Mutations at the interface of a nanobody with the Obg OCT domain

The nanobody covers a surface of two parts on the OCT domain of the GTPase Obg from Mesoplasma florum. One part is helical and mixes acidic and polar side chains with leucines. The other runs along the edge of a strand, where backbone groups available for hydrogen bonding lie beside aliphatic and aromatic residues. All structures and binding outcomes described here come from prediction, and none has been measured.

Target sequence: RLEEDEEDIQIINKGNGRWEVAGDTIYKIYQKFPITTDDNLLLFNEKLKKSGVYDMLRERGVGAGDIVKVFEYELEWMD

Starting nanobody sequence: DVQLQASGGGSVQAGGSLRLSCVASQNLDRFLQLGWYRQVPGSQRERVALITGGFLIYAGSVEGRFTISRDNAKNSIYLQMNNLKPEDSAVYYCRANSDDSYWGQGTQVTVSS

Modelled complex:
């Protein structure tokens, strides 16, 4: 049995206000909550927050207006 | 109970601008999502712009032309619409969403060519 934890999160600073979020933990959230409805997007965002992604982005200096890419979605950080 | 009052719609020539406002009867911080949607008769209501979990998301057809914003002090959500096109004509609805979902009454936007 494999033991999974939140450490499979990758945050890549692409420069010029662009970031990428990836990793097995993020992929598993995406699989469970396909972003086809806004209610699913709400659940996706809540799980993304619980995984620590927001805190990791803040620690690395994300700013308002930066673009954070999660798979095919580009999300604008608003603070 | 939460009430949302949408306003700012109207008629405008293509290339023009409009600013929609939506005033909530409660503080916006209680909601996890705040957004604008639009509906053309005979079609399903579609997302235009969304504030969700600290992120902003726009429909591809409006990206670069529309901007969603909020003013917590006024319990208000805004949609600034620039470079309007005839295909933007629709009834626009604001939404505040968390455990329960609340919708504004809609405001008509009509863009003539």
């Amino acid at each position: 049995r494999l033991e999974e934890d939140e450490e499979d999160i990758q945050i890549i600073n692409k420069g010029n206000g662009r970031w990428e979020v990836a990793g097995d933990t993020i992929y598993k959230i995406y699989q469970k909550f396909p972003i086809t409805t806004d209610d699913n997007l709400l659940l996706f965002n809540e799980k993304l927050k619980k995984s620590g992604v927001y805190d990791m982005l803040r620690e690395r200096g994300v700013g308002a207006g930066d673009i954070v890419k999660v798979f095919e979605y580009e999300l604008e950080w608003m603070d | 109970d939460v009430q949302l009052q949408a306003s700012g719609g109207g008629s405008v020539q293509a290339g023009g601008s409009l600013r929609l406002s939506c005033v909530a009867s409660q503080n916006l911080d209680r909601f996890l999502q705040l957004g604008w949607y639009r509906q053309v008769p005979g079609s399903q209501r579609e997302r235009v712009a969304l504030i969700t979990g600290g992120f902003l998301i726009y429909a591809g057809s409006v990206e670069g032309r529309f901007t969603i914003s909020r003013d917590n002090a006024k319990n208000s959500i805004y949609l600034q619409m620039n470079n309007l096109k005839p295909e933007d004509s629709a009834v626009y609805y604001c939404r505040a969403n968390s455990d329960d979902s609340y919708w504004g009454q809609g405001t008509q936007v009509t863009v003539s060519s």

Residues are numbered sequentially along each chain, not by an antibody scheme. In the starting design, CDR1, CDR3 and two framework residues of the binder meet the helical part around target Asp38, Asp39 and Leu42. CDR2 reaches from there to the stretch between target Leu75 and Met78. Each variant is made from the best design so far and compared with it.

Thr52Ser, in the binder's CDR2, is predicted to be harmful. Thr52 rests against target Leu41 and Asn45 and hydrogen bonds to Asn45 through both backbone and side chain, whereas the serine variant has no reliably modelled placement. Serine keeps the hydroxyl but lacks the methyl group, which suggests that threonine's branch helps with packing or with holding the hydroxyl in position.

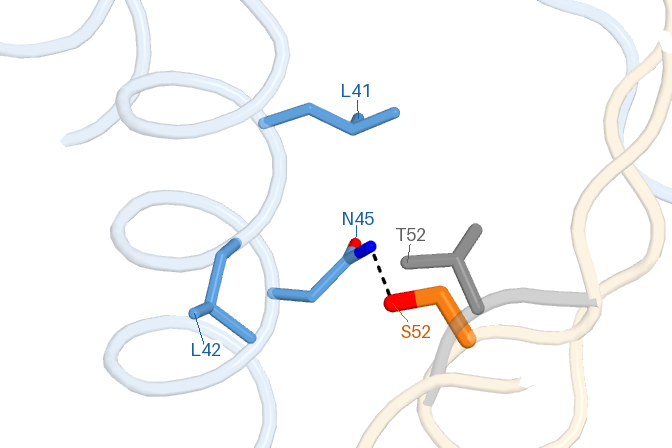
Thr52Ser is shown with target Leu41, Leu42 and Asn45, with the old side chain in gray, the new one in orange and target residues in blue. Throughout, dashed lines are the polar contacts of just the one model drawn; the discussion ignores those that don't recur across predictions.

With Leu32Phe, in CDR1, computed binding goes down. Binder Leu32 lies against target Leu42 and Glu46 on the helical surface. The phenylalanine variant yields no dependable complex, so the contacts do not explain why one hydrophobic side chain fares worse than the other in this design.

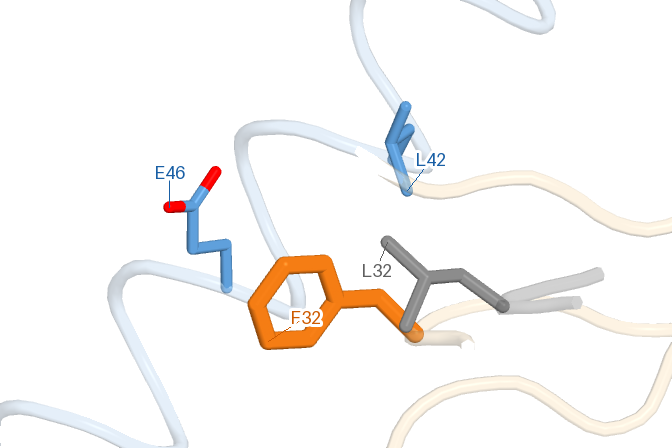
Leu32Phe is shown beside target Leu42 and Glu46.

The CDR2 variant Phe55Asn is predicted to bind more weakly. The ring of binder Phe55 sits among target Tyr54, Val68, Leu75 and Trp77, a largely hydrophobic cluster. With asparagine, the binder's position becomes uncertain. A small polar amide probably replaces little of the ring's packing and is costly to remove from water.

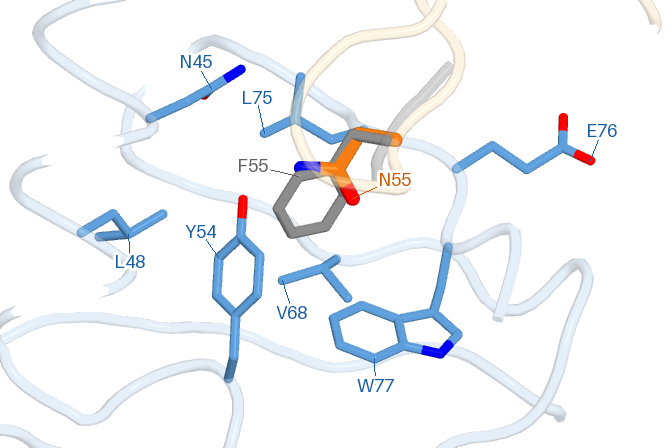
Phe55Asn, laid onto the earlier design's pose, is shown with target Asn45, Leu48, Tyr54, Val68, Leu75, Glu76 and Trp77.

Phe55Trp, at the same position, also lowers computed binding. Tryptophan remains aromatic, but no trustworthy arrangement emerges to replace the packing of phenylalanine against the target cluster. The larger double ring may be a poor match for the available space, so aromatic character alone does not appear to be enough.

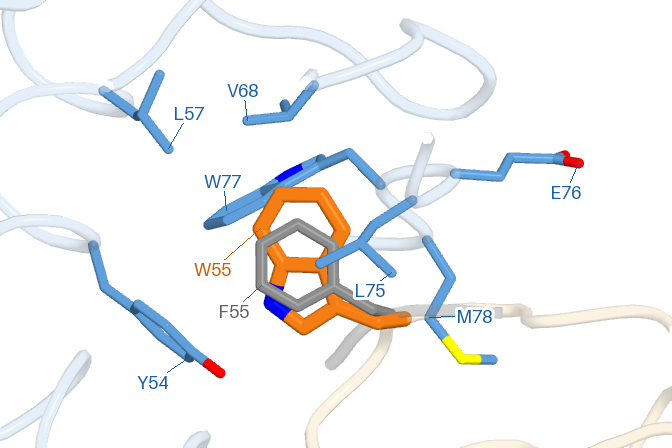
Phe55Trp, overlaid on the earlier design's pose, is shown with target Tyr54, Leu57, Val68, Leu75, Glu76, Trp77 and Met78.

In CDR3, Arg95Asn is predicted to be harmful. Binder Arg95 forms a salt bridge with target Asp39, and the variant cannot be placed on the target with confidence. Asparagine is both neutral and shorter, so the likely cost is the loss of a positive charge within reach of this acidic patch.

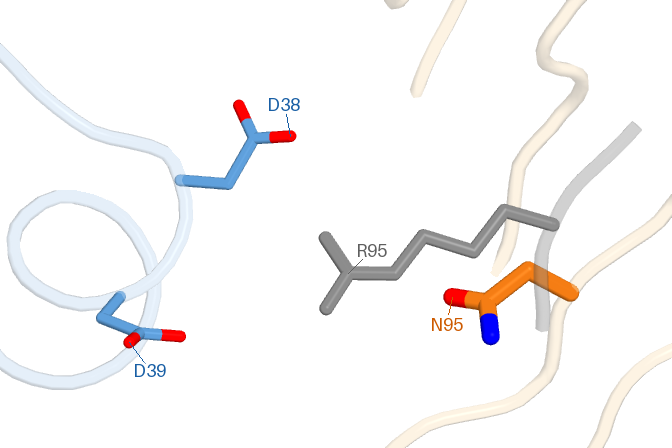
Arg95Asn is shown with target Asp38 and Asp39.

Gly53Phe, in CDR2, sends computed binding down. Binder Gly53 uses its backbone to hydrogen bond with target Tyr54, while the variant's contacts are too uncertain to describe. A bulky ring could crowd the interface, or the loop could depend on backbone angles that glycine adopts more easily.

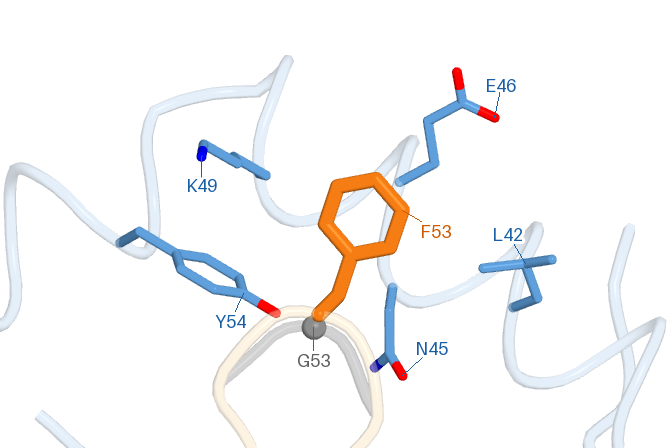
Gly53Phe is shown among target Leu42, Asn45, Glu46, Lys49 and Tyr54.

The Leu50Ile variant, also in CDR2, is expected to bind more weakly. Binder Leu50 touches target Asp38, which also takes a hydrogen bond from binder Tyr37 and a salt bridge from binder Arg47. The isoleucine variant has no well-defined binding mode. Since the two side chains are isomers, moving the branch closer to the backbone may be enough to disturb the fit.

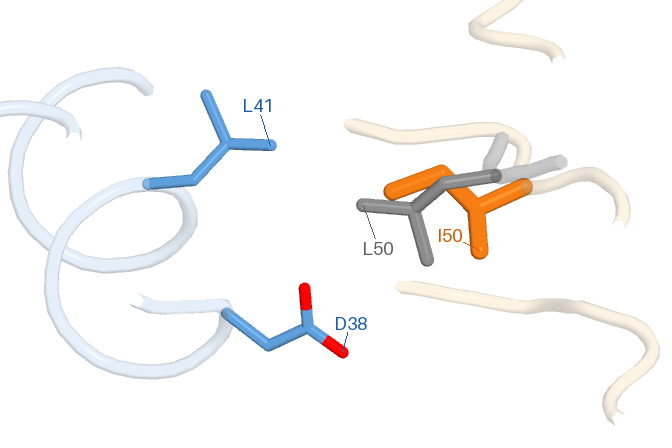
Leu50Ile is shown next to target Asp38 and Leu41.

Phe55Leu is predicted to be harmful. Leucine preserves the hydrophobic character of this CDR2 position, yet the modelled complex is unreliable. A smaller, nonplanar side chain probably cannot span target Tyr54, Val68, Leu75 and Trp77 as the phenyl ring does.

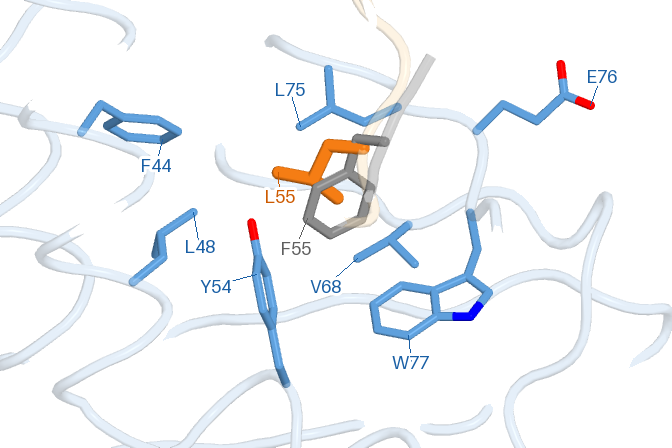
Phe55Leu is shown with target Phe44, Leu48, Tyr54, Val68, Leu75, Glu76 and Trp77.

With Phe55His, computed binding again goes down. Histidine offers the same target cluster a flat ring, but a smaller and more polar one, and the prediction does not settle on a complex. Together with the asparagine, tryptophan and leucine variants, this suggests that the site selects for phenylalanine's combination of size, shape and low polarity.

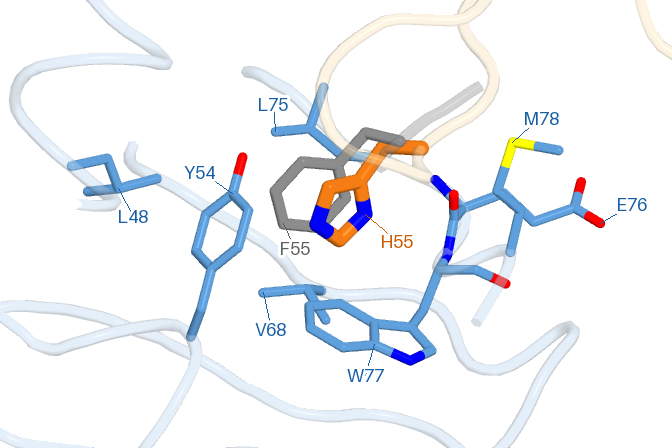
Phe55His, superimposed on the earlier design's pose, is shown with target Leu48, Tyr54, Val68, Leu75, Glu76, Trp77 and Met78.

The neighbouring CDR2 mutation Leu56Tyr is predicted to weaken binding. Binder Leu56 makes a backbone-to-backbone hydrogen bond with target Glu76 and lays its side chain against Glu76 and Met78. Whether tyrosine keeps these contacts is unclear, because the variant's placement is doubtful. Its long, rigid side chain may suit this strand edge less well than compact leucine.

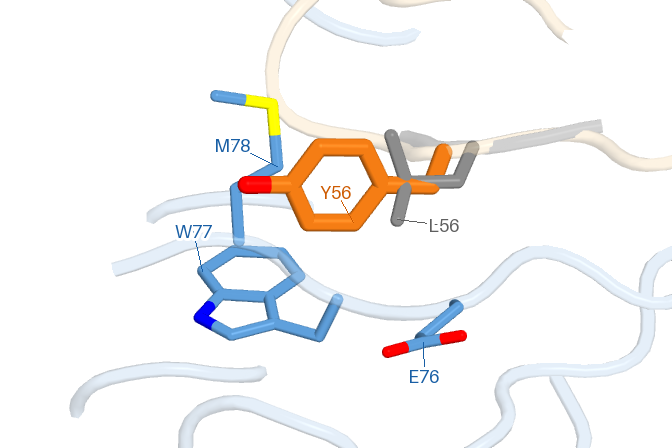
Leu56Tyr is shown alongside target Glu76, Trp77 and Met78.

Leu50Phe lowers computed binding. It puts an aromatic ring where binder Leu50 meets target Asp38, and no credible bound arrangement results. With isoleucine also disfavored, the space beside the aspartate seems to call for leucine's particular shape more than for hydrophobic bulk.

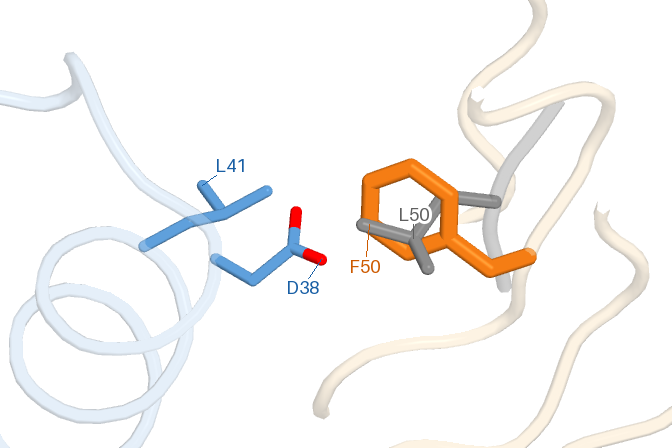
Leu50Phe is shown with target Asp38 and Leu41.

Leu56Trp is predicted to be harmful. The binder's leucine lies over target Glu76 and Met78, but the tryptophan variant gives no structure firm enough for comparison. As with tyrosine, a larger side chain may be hard to accommodate here. The starting design remains the best design so far.

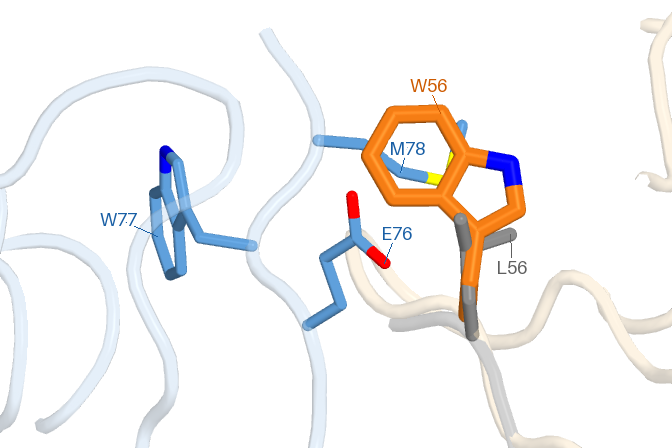
Leu56Trp is shown beside target Glu76, Trp77 and Met78.

The CDR2 variant Gly54Ser is predicted to bind far more tightly. Binder Gly54 contributes only a backbone-to-backbone hydrogen bond with target Met78. Serine keeps that bond, packs against target Tyr54 and Trp77, hydrogen bonds to target Arg58, and makes a backbone hydrogen bond to target Tyr54. Nearby, binder Gly53 gives up its own bond to that tyrosine, and binder Thr52 loses its side-chain bond to target Asn45. The gain plausibly comes from a side chain small enough to fit beside the aromatic rings and polar enough to engage the arginine, tying the loop to both helix and strand. This variant becomes the best design so far, and Ser54 is carried forward.

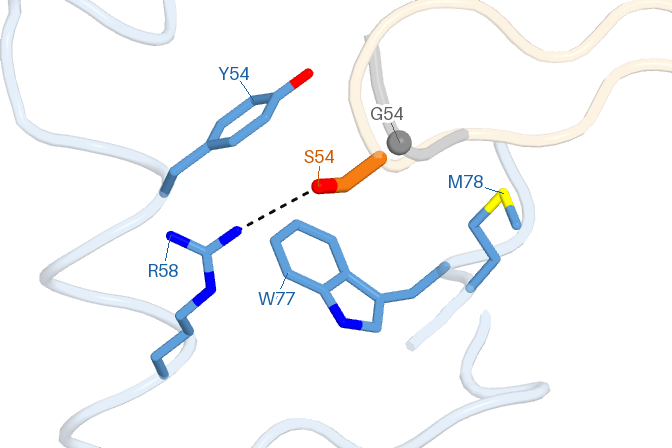
Gly54Ser is shown with target Tyr54, Arg58, Trp77 and Met78.

Leu56Lys, added to the Ser54 design, makes computed binding go down. Like leucine, the lysine bonds through its backbone to target Glu76 and lies against Glu76 and Met78, so the contacts do not account for the drop. No salt bridge to the glutamate appears in the model. Lysine may simply provide a poorer nonpolar surface with nothing to compensate.

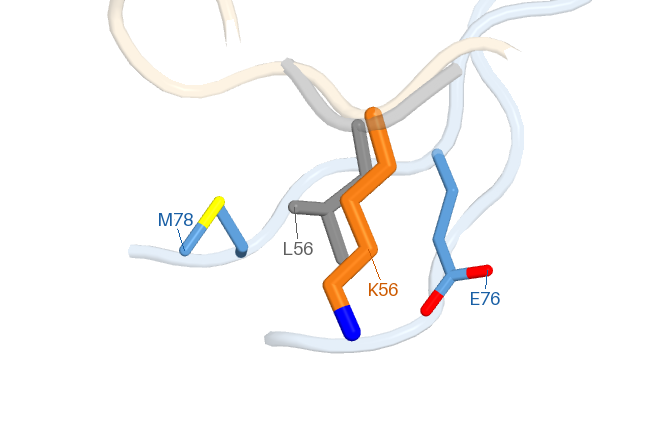
Leu56Lys is shown with target Glu76 and Met78.

The Leu56Phe variant is predicted to bind far more weakly. Phenylalanine also retains the backbone bond to target Glu76 and the packing against Glu76 and Met78, leaving the size of the loss unexplained. All four replacements at this binder position extend farther than leucine, which is consistent with a preference for a compact aliphatic side chain.

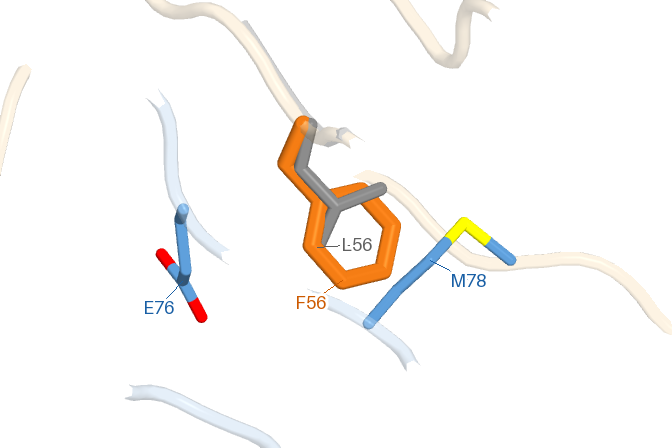
Leu56Phe is shown next to target Glu76 and Met78.

In CDR1, Gln33Asn is predicted to be very harmful. Binder Gln33 hydrogen bonds to the backbone of target Asp38 and contacts Asp38 and Leu42, while the asparagine variant finds no convincing position on the target. The amide is the same but sits one methylene closer to the binder's backbone, so it probably falls short of its partner and offers less surface for packing.

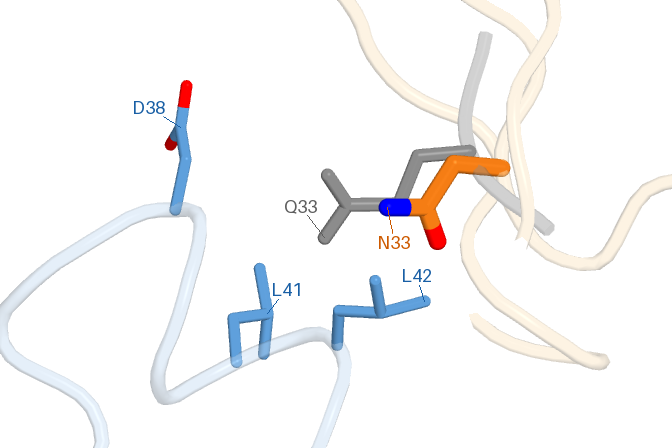
Gln33Asn is shown with target Asp38, Leu41 and Leu42.

With Leu32Phe, now made in the Ser54 design, computed binding goes up. Where binder Leu32 touches target Leu42 and Glu46, the phenylalanine lies against Asn45 and Glu46, and binder Thr52 regains its side-chain hydrogen bond to Asn45. The broad ring may cover this part of the helix better and help steady the asparagine. The same mutation is predicted to be harmful in the starting design, so its effect depends on Ser54, perhaps because a better anchored CDR2 lets the ring settle. Phe32 is kept.

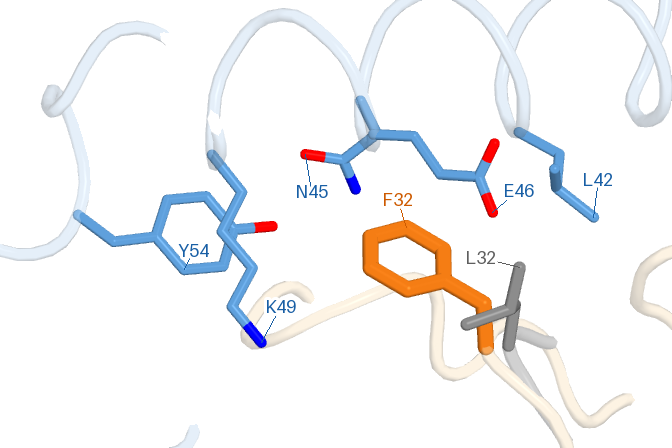
Leu32Phe is shown among target Leu42, Asn45, Glu46, Lys49 and Tyr54.

The best design overall is Leu32Phe + Gly54Ser. It is predicted to bind far more tightly than the starting nanobody, and its interface is modelled with confidence.

Final nanobody sequence: DVQLQASGGGSVQAGGSLRLSCVASQNLDRFFQLGWYRQVPGSQRERVALITGSFLIYAGSVEGRFTISRDNAKNSIYLQMNNLKPEDSAVYYCRANSDDSYWGQGTQVTVSS

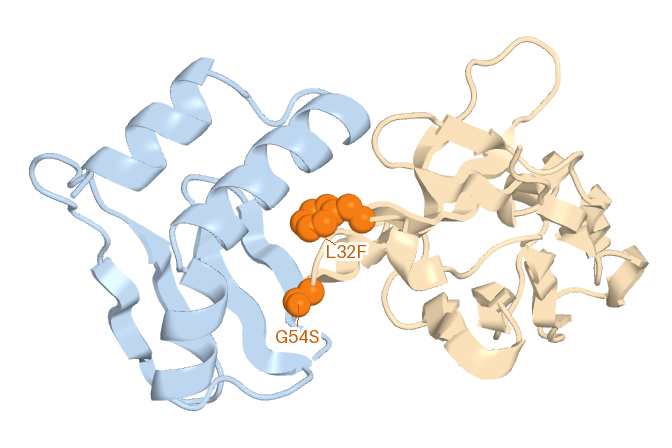
The whole final complex is shown with the target in pale blue, the binder in pale orange and the side chains introduced by Leu32Phe + Gly54Ser as orange spheres.

On the helical side of this target, the predictions favor positive charges and hydrogen bond donors around the two aspartates: binder Arg47, Tyr37 and Gln33 at target Asp38, and binder Arg95 and Asn97 at target Asp39. They also favor leucine at binder position 50, threonine at 52 to engage target Leu41 and Asn45, and phenylalanine at 32 provided that Ser54 is present. Toward the strand, they favor a CDR2 whose backbone pairs with target Glu76 and Met78. That loop does best with a small hydroxyl side chain at position 54 to reach target Arg58, a phenyl ring at 55 for the hydrophobic cluster, and a compact leucine at 56. The predictions argue against shortening binder Gln33, trimming Thr52, removing the charge of Arg95, reshaping Leu50 or Phe55, placing a bulky ring at position 53, or putting an aromatic residue or lysine at position 56.